# Shaping a minibinder for a ParB/Sulfiredoxin domain-containing protein

The target, a ParB/Sulfiredoxin domain-containing protein from Pseudomonadota: MESLEINLAEIYVPTKRRGLLDSGKAEALAESILEDGLRTPIQVRRDNDRYVLIEGLHRLEAMKALGENTIDALIVAPRRH

The starting design, an 81-residue minibinder: DNRFNLIFNKKKENGHRVNVFLFSKGIVAVRVKDKKGRVIRRERQRVELPITKEDVLKLVSNFSEYLTDEDVEEVLSNVPQ

Co-folded model of the target and the binder:
Amino acid sequence: MESLEINLAEIYVPTKRRGLLDSGKAEALAESILEDGLRTPIQVRRDNDRYVLIEGLHRLEAMKALGENTIDALIVAPRRH
Amino acid sequence: DNRFNLIFNKKKENGHRVNVFLFSKGIVAVRVKDKKGRVIRRERQRVELPITKEDVLKLVSNFSEYLTDEDVEEVLSNVPQ
């Protein structure tokens, strides 16, 4: 499965998922990414004109903290349609 | 942009982008990207908490080829006092 570079602005994080954010973990991951790059793409699904985050909340937040505009993502198929 | 660890994020007229980061565990970092998005220089330094304007100045002063005096003043203005 190939990853794609997508714009952070196009990624929607469901409200239930946002409550799981650990800012300390995101900060530590941002430091690691600054040194070594993002090693594992996030997972998103396509939903109309946007992407919905499936996995990688802390990686997404870390990339935002680094001032990145894009992130590598795997686009996964919808399960129910 | 309200990013937690990013105190400076500026694209220069020559296309370079300079970032300055403060990490809560006492790390100051500077990253320079060229116009193609490639990291061409970065440095980081661990300092005793709390991070001071003097700590930040010592590191950013090594980047005079990428930061004007006005840029440095802006960086320092974003360091918590």
């Amino acid at each position: 499965m190939e990853s794609l570079e997508i714009n952070l602005a196009e990624i929607y994080v469901p409200t239930k998922r946002r409550g799981l954010l650990d800012s300390g973990k995101a900060e530590a991951l941002a430091e690691s990414i600054l040194e070594d790059g993002l090693r594992t793409p996030i997972q998103v699904r396509r939903d109309n004109d946007r992407y919905v985050l499936i996995e990688g909340l802390h990686r997404l937040e870390a990339m935002k903290a680094l001032g990145e505009n894009t992130i590598d993502a795997l686009i996964v198929a919808p399960r129910r349609h | 942009d309200n990013r937690f660890n990013l105190i400076f994020n500026k694209k220069k007229e020559n296309g370079h982008r300079v970032n300055v980061f403060l990490f809560s565990k006492g790390i100051v970092a500077v990253r320079v990207k060229d116009k193609k998005g490639r990291v061409i220089r970065r440095e980081r330094q661990r300092v005793e908490l709390p991070i001071t304007k003097e700590d930040v100045l010592k590191l950013v002063s090594n980047f005079s080829e990428y930061l004007t005096d006005e840029d440095v003043e802006e960086v320092l203005s974003n360091v918590p006092q």

The site is mostly helical. One stretch of the target presents Glu27, Glu31 and Glu35 alongside Ala26, Ala30 and Leu34. Another carries Glu61, Ala62, Ala65 and Leu66, followed by a loop bearing Glu68. The binder meets them with four strands and adjoining loops.

Every structure and every shift in binding described here comes from computation, not measurement. Each round is compared with the baseline, the best design so far.

## Strand 2 and the loop beyond it

What happens when the binder takes the substitution p.Phe23Asn? It is predicted to bind far worse. Binder Phe23 lies against target Glu27, Ala30, Glu31 and Leu34, whereas the asparagine variant cannot be placed reliably. A small polar side chain probably cannot replace that broad nonpolar surface.

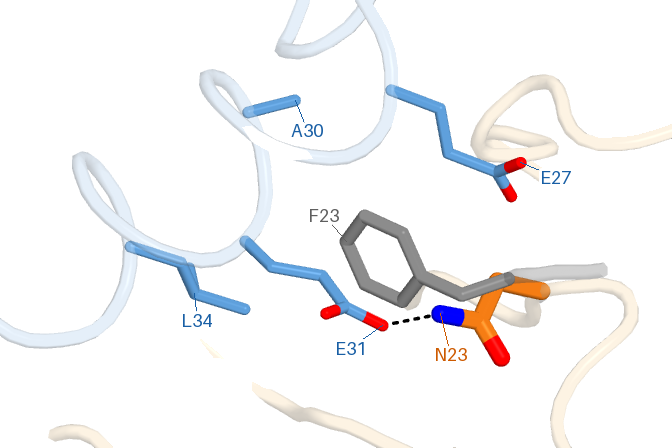
The substitution p.Phe23Asn, with the old side chain gray, the new one orange, and target Glu27, Ala30, Glu31 and Leu34 blue. These views use one predicted model apiece and draw its polar contacts as dashes; a bond that most other predictions lack is treated as absent in the text.

How does p.Ser24Tyr fare next door? By the model, the variant is less likely to bind. Binder Ser24 hydrogen-bonds to target Glu27 through both backbone and side chain. Tyrosine may be too bulky for that arrangement, though no dependable pose shows where it goes.

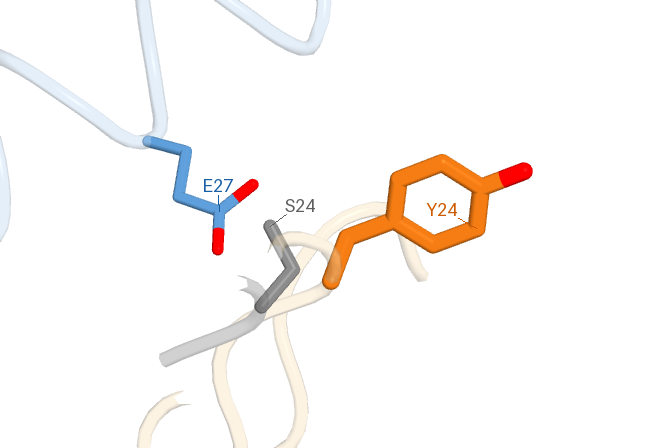
The substitution p.Ser24Tyr beside target Glu27.

## The amino terminus and neighbouring strands

What do p.Asn2Ile and p.Phe4Val do together? The design is predicted to bind better and becomes the baseline. Binder Asn2 has no steady partner, but Ile2 rests on target Ala26, Glu61 and Ala65, while Val4 keeps the contact with target Glu27. Binder Arg3 also gains contacts with target Ser23 and Glu27, and binder Lys25 a backbone hydrogen bond to that glutamate. Covering the alanines plausibly helps, but neither substitution can be credited alone.

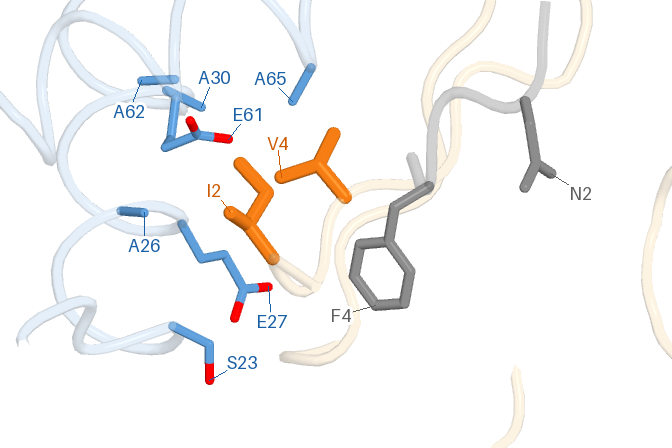
The substitutions p.Asn2Ile and p.Phe4Val near target Ala26, Glu27, Glu61 and Ala65, with the old binder laid onto the new pose.

And if p.Ile2Phe is paired with p.Phe21Leu? Predicted binding is worse. Binder Phe2 keeps target Ala65 but leaves Ala26 and Glu61, and binder Leu21, on strand 2, keeps target Leu66 but leaves Leu34. Either loss of packing could be responsible.

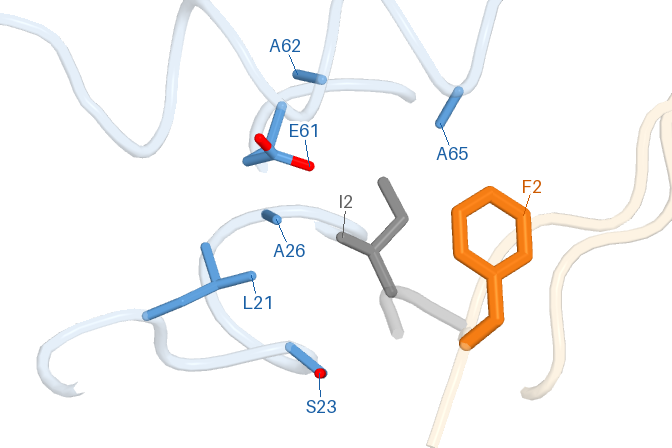
The substitution p.Ile2Phe near target Ala26, Glu61 and Ala65.

## The charged side chains

Does p.Lys25Arg make a difference? The design is predicted to bind about as well, so lysine stays. In this binder loop, both residues touch target Glu27 and make a backbone hydrogen bond to it. Arginine exchanges the salt bridge with target Glu31 for packing against Ala28, suggesting that this particular bridge is dispensable while the positive charge remains.

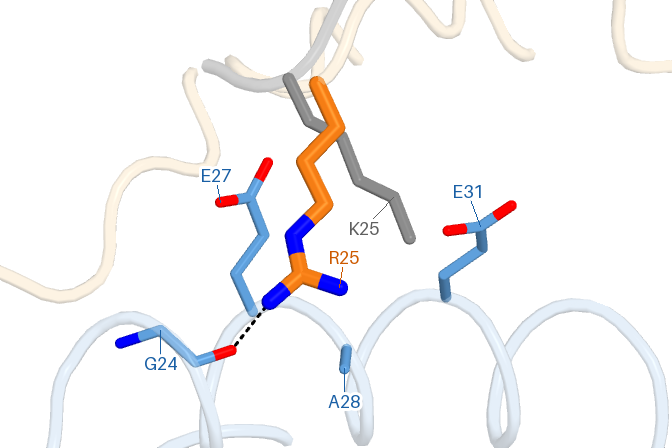
The substitution p.Lys25Arg with target Glu27, Ala28 and Glu31.

What about two tyrosines, p.Lys33Tyr and p.Arg42Tyr? The model makes this variant far less likely to bind. On strand 3, binder Lys33's salt bridge with target Glu68 becomes a hydrogen bond. On strand 4, Tyr42 lies against target Leu34 and Glu35, replacing arginine's hydrogen bond to the Glu35 backbone. Binder Arg31 also shifts its hydrogen bond from the backbone of target Leu66 to that of Leu34. Removing two positive charges beside an acidic surface is a likely cause, though their shares are unknown.

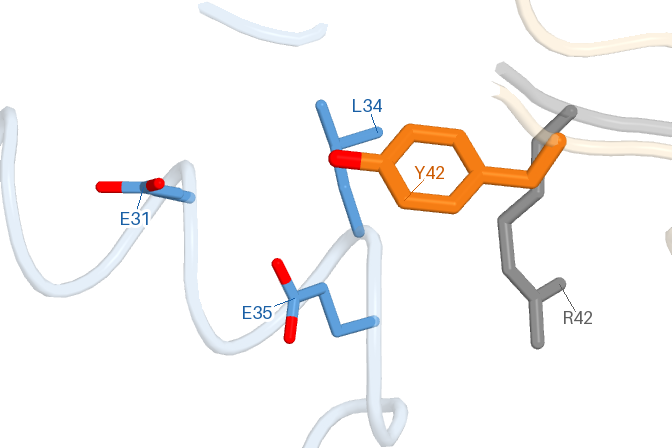
The substitution p.Arg42Tyr with target Glu31, Leu34 and Glu35.

How does the amino-terminal loop respond to p.Arg3His? Predicted binding is essentially unchanged, and the baseline stands. Binder His3 touches target Ser23 and Glu27 without arginine's hydrogen bond to Ser23. New links from binder Asp1 to target Ser23 and from binder Arg42 to target Glu35 may compensate, or the lost bond may matter little.

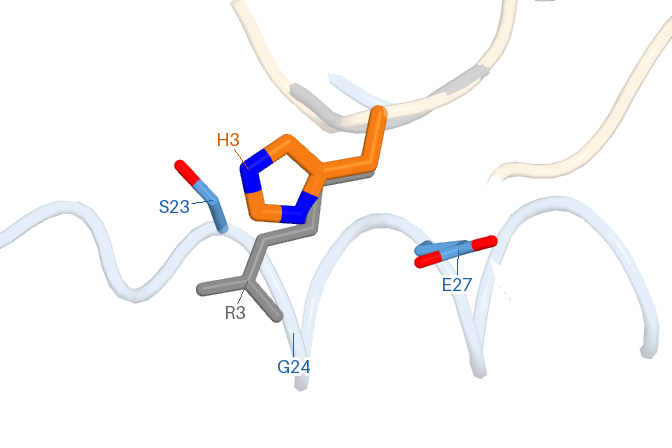
The substitution p.Arg3His near target Ser23, Gly24 and Glu27.

What follows from reversing a charge with p.Lys25Glu? The variant is predicted to bind worse. The backbone hydrogen bond survives, but the salt bridge gives way to a negative charge close to target Glu27 and Glu31, which probably repel it. Binder Ile2 also loses touch with target Glu61.

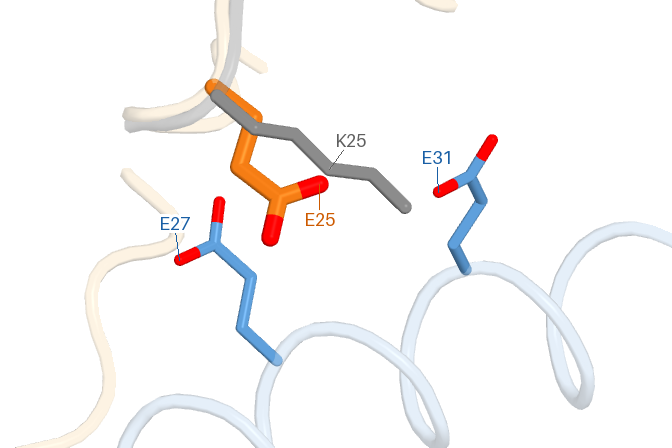
The substitution p.Lys25Glu beside target Glu27 and Glu31.

Does p.Arg44Lys, on strand 4, change anything? It makes the design more likely to bind, by the model, and is carried forward. Both side chains form salt bridges with target Glu31 and Glu35 and lie against Glu35, so the contacts do not explain the gain.

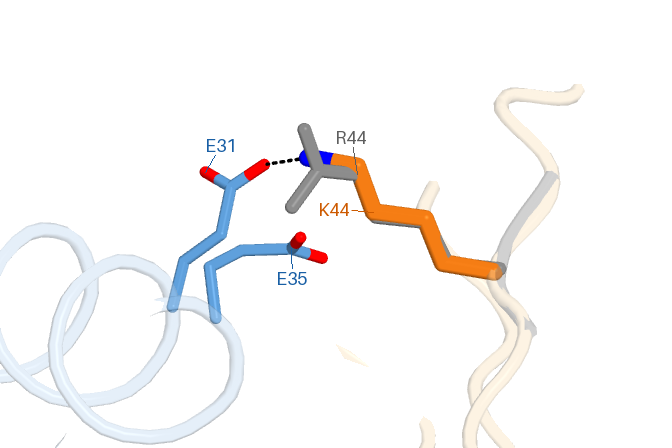
The substitution p.Arg44Lys with target Glu31 and Glu35.

Where does an uncharged replacement, p.Lys25Asn, land? Modelled binding is worse. Binder Asn25 retains the backbone hydrogen bond to target Glu27 but stops packing there, and offers target Glu31 a hydrogen bond instead of a salt bridge. Taken together, the rounds at position 25 suggest a preference for a long, positive side chain.

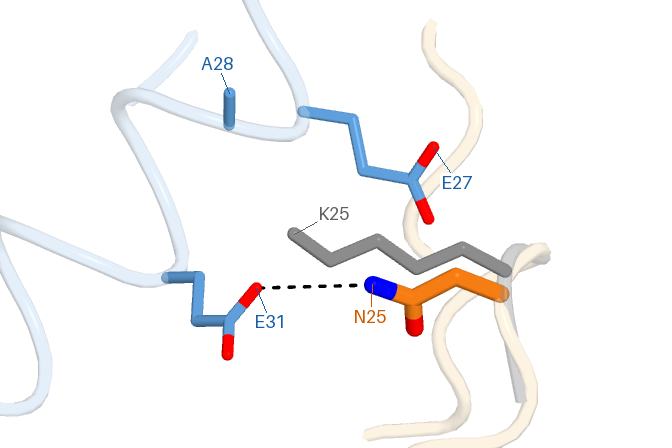
The substitution p.Lys25Asn near target Glu27, Ala28 and Glu31.

## The aromatic pair on strand 2

What does a larger ring, p.Phe23Trp, bring? This design is predicted to bind far worse. Tryptophan touches the same target residues as phenylalanine, and binder Arg46 gains a salt bridge with target Glu31. However, binder Ser24 and Lys25 lose their backbone hydrogen bonds to target Glu27, and binder Arg3 its bond to target Ser23. The extra bulk seems to displace the neighbouring loop.

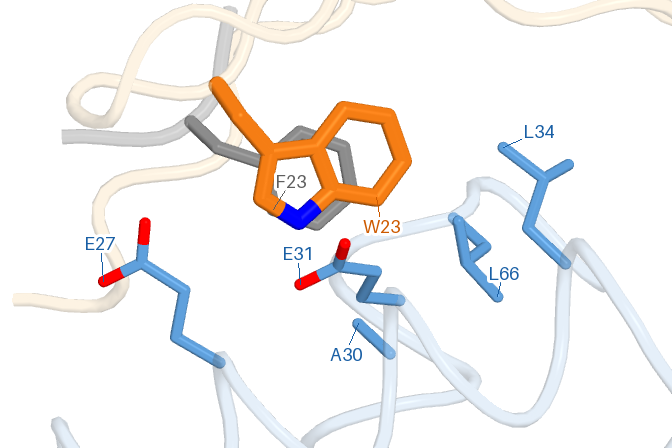
The substitution p.Phe23Trp among target Glu27, Ala30, Glu31 and Leu34.

How does p.Phe21Leu do on its own? Binding is less likely, by the model. Binder Phe21 spans target Leu34 and Leu66, whereas leucine reaches only Leu66, and binder Ile2 slips off target Glu61. The ring's reach across both helices appears to matter. This substitution could also account for the earlier paired result, leaving the effect of p.Ile2Phe unresolved.

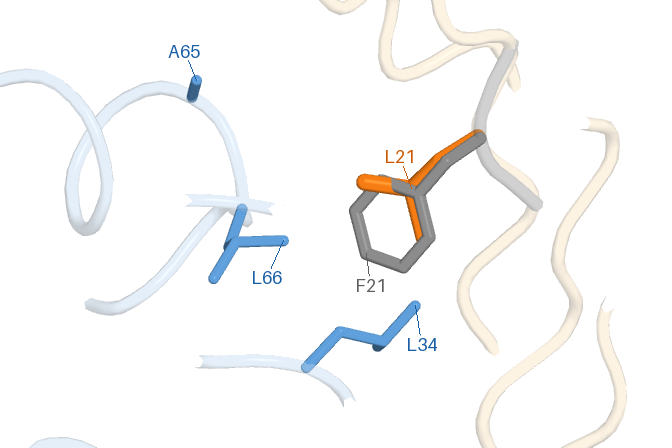
The substitution p.Phe21Leu with target Leu34, Ala65 and Leu66.

## Position 3 in the amino-terminal loop

What if p.Arg3Gly removes a side chain altogether? The design is predicted to bind better, and glycine joins the baseline. Binder Arg3 hydrogen-bonds to target Ser23 and lies along Ser23, Gly24 and Glu27, while glycine only grazes Glu27. Elsewhere, binder Arg46 gains a salt bridge with target Glu31. Glycine's backbone freedom may let the binder settle more comfortably, but the local contacts do not establish that.

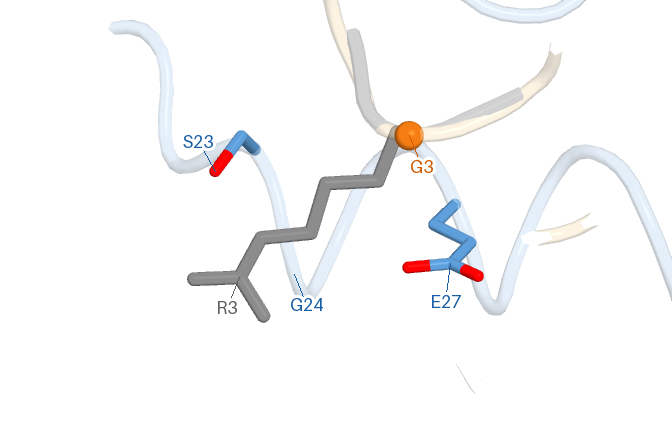
The substitution p.Arg3Gly near target Ser23, Gly24 and Glu27.

From here, how does p.Gly3His compare? Predicted binding is worse. Binder His3 merely brushes target Ser23 and Glu27, perhaps giving up glycine's flexibility for little return. This agrees with histidine's earlier tie with arginine: the comparison is now with a different baseline.

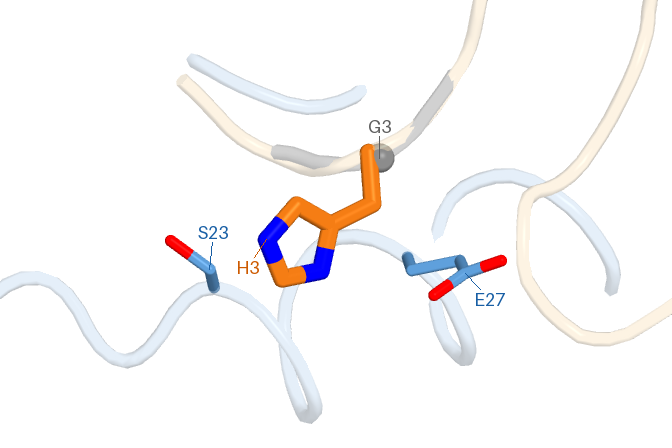
The substitution p.Gly3His beside target Ser23 and Glu27.

## Across the strands and their loops

What comes of combining p.Ser24Val and p.Arg31Glu? By the model, the variant is far less likely to bind. Binder Val24 keeps only the backbone hydrogen bond to target Glu27. On strand 3, binder Arg31 touches target Leu34, hydrogen-bonds to the Leu66 backbone and pairs with Glu68; glutamate forfeits all of this and brings a like charge near Glu68. Binder Arg42 also shifts its packing from target Glu35 to Leu34. Both substitutions may contribute.

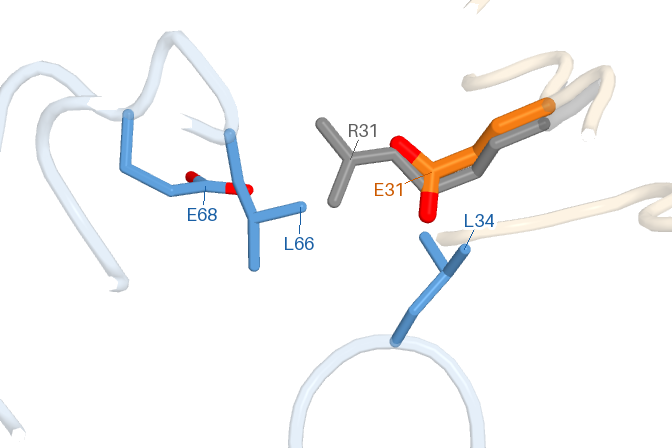
The substitution p.Arg31Glu with target Leu34, Leu66 and Glu68.

How about p.Ile2Met with p.Ile27Lys? The pair is predicted to bind far worse. Binder Met2 gains target Ser23 and loses Ala62. Binder Lys27, on strand 3, adds a salt bridge to isoleucine's packing against target Glu31, but binder Lys25 and Lys44 lose theirs to that residue. The lysines may compete for one partner, although methionine's role cannot be separated out.

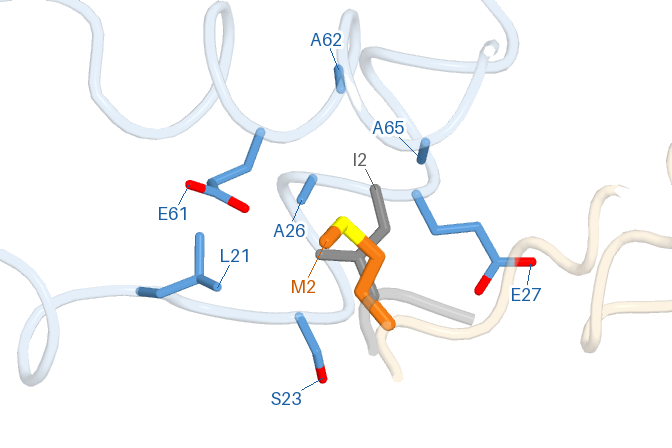
The substitution p.Ile2Met among target Ser23, Ala26, Glu61, Ala62 and Ala65.

What does p.Leu6Met do on strand 1? Modelled binding stays about level, so leucine remains. Binder Leu6 skims target Ala65, Leu66 and Gly67, while methionine settles against Gly67. This position seems peripheral to the interface.

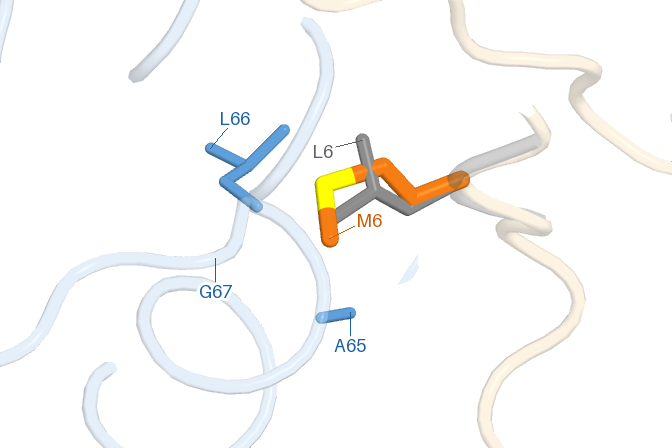
The substitution p.Leu6Met near target Ala65, Leu66 and Gly67.

What happens when p.Arg31Ala shortens a side chain on strand 3? The design is predicted to bind worse. Alanine scarcely reaches target Leu34 and loses the bonds to the Leu66 backbone and Glu68. Since it introduces no repelling charge, the result suggests that arginine's own contacts are useful.

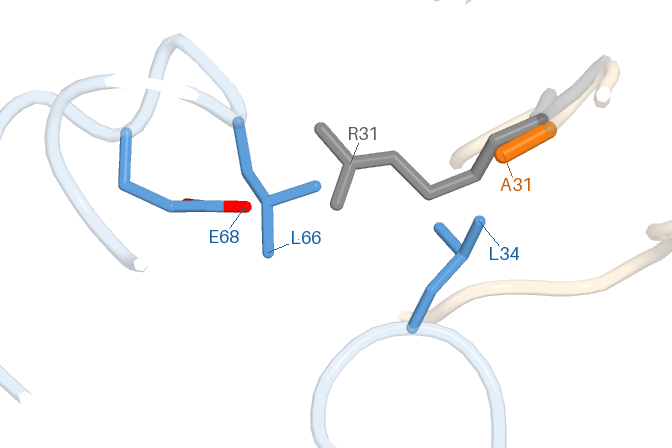
The substitution p.Arg31Ala with target Leu34, Leu66 and Glu68.

And p.His16Phe together with p.Phe21Tyr, both on strand 2? Binding is about as likely as before, by the model, and neither is kept. Binder position 16 has no steady target contact with either residue. Binder Tyr21 still spans target Leu34 and Leu66 and gains a hydrogen bond to the Leu66 backbone, while binder Arg31 loses its own. One bond may simply replace the other.

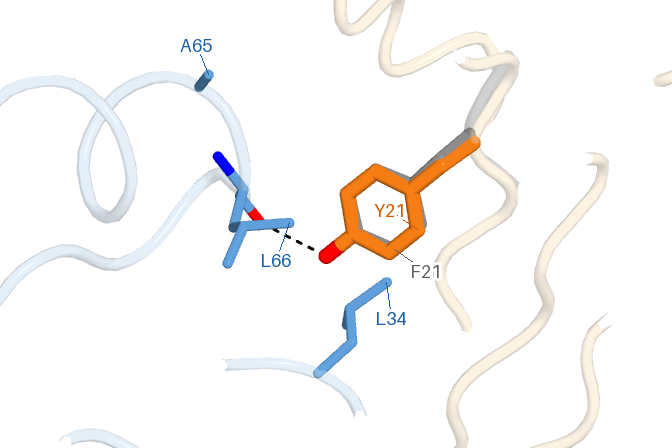
The substitution p.Phe21Tyr with target Leu34, Ala65 and Leu66.

## The whole interface

The best design carries p.Asn2Ile, p.Arg3Gly, p.Phe4Val and p.Arg44Lys. It is predicted to bind far better than the start, with a confidently modelled interface.

Its sequence: DIGVNLIFNKKKENGHRVNVFLFSKGIVAVRVKDKKGRVIRREKQRVELPITKEDVLKLVSNFSEYLTDEDVEEVLSNVPQ

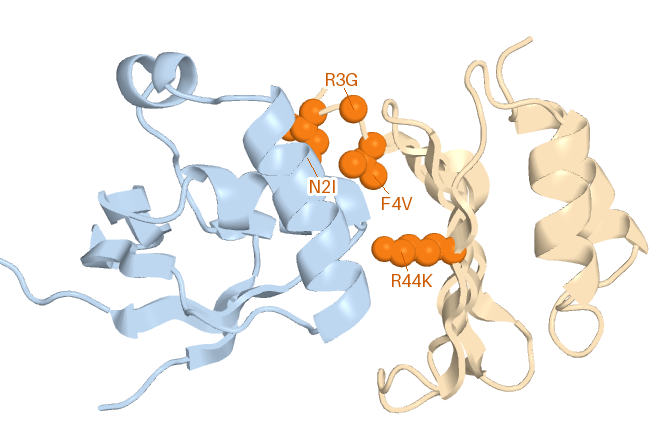
The final complex, with the target pale blue, the binder pale orange and side chains that differ from the start as orange spheres.

What, then, does this target want? The predictions favor an aromatic centre, with binder Phe23 over target Ala30 and Leu34, and a ring at binder position 21 spanning target Leu34 and Leu66. At the binder's amino terminus, they favor Ile2 and Val4 as a pair, with glycine between them.

Around that centre, they favor polar and positive partners for the target's glutamates: binder Ser24 for target Glu27, lysine or arginine at binder position 25, binder Lys44 for target Glu31 and Glu35, and binder Arg31 for target Glu68. Binder Lys33 and Arg42 are supported only jointly.

The predictions argue against asparagine or tryptophan at binder position 23, leucine at 21, tyrosine at 24, and giving up the positive charge at 25 or 31. They also suggest judging any new contact by what it displaces, since an added salt bridge can accompany worse predicted binding.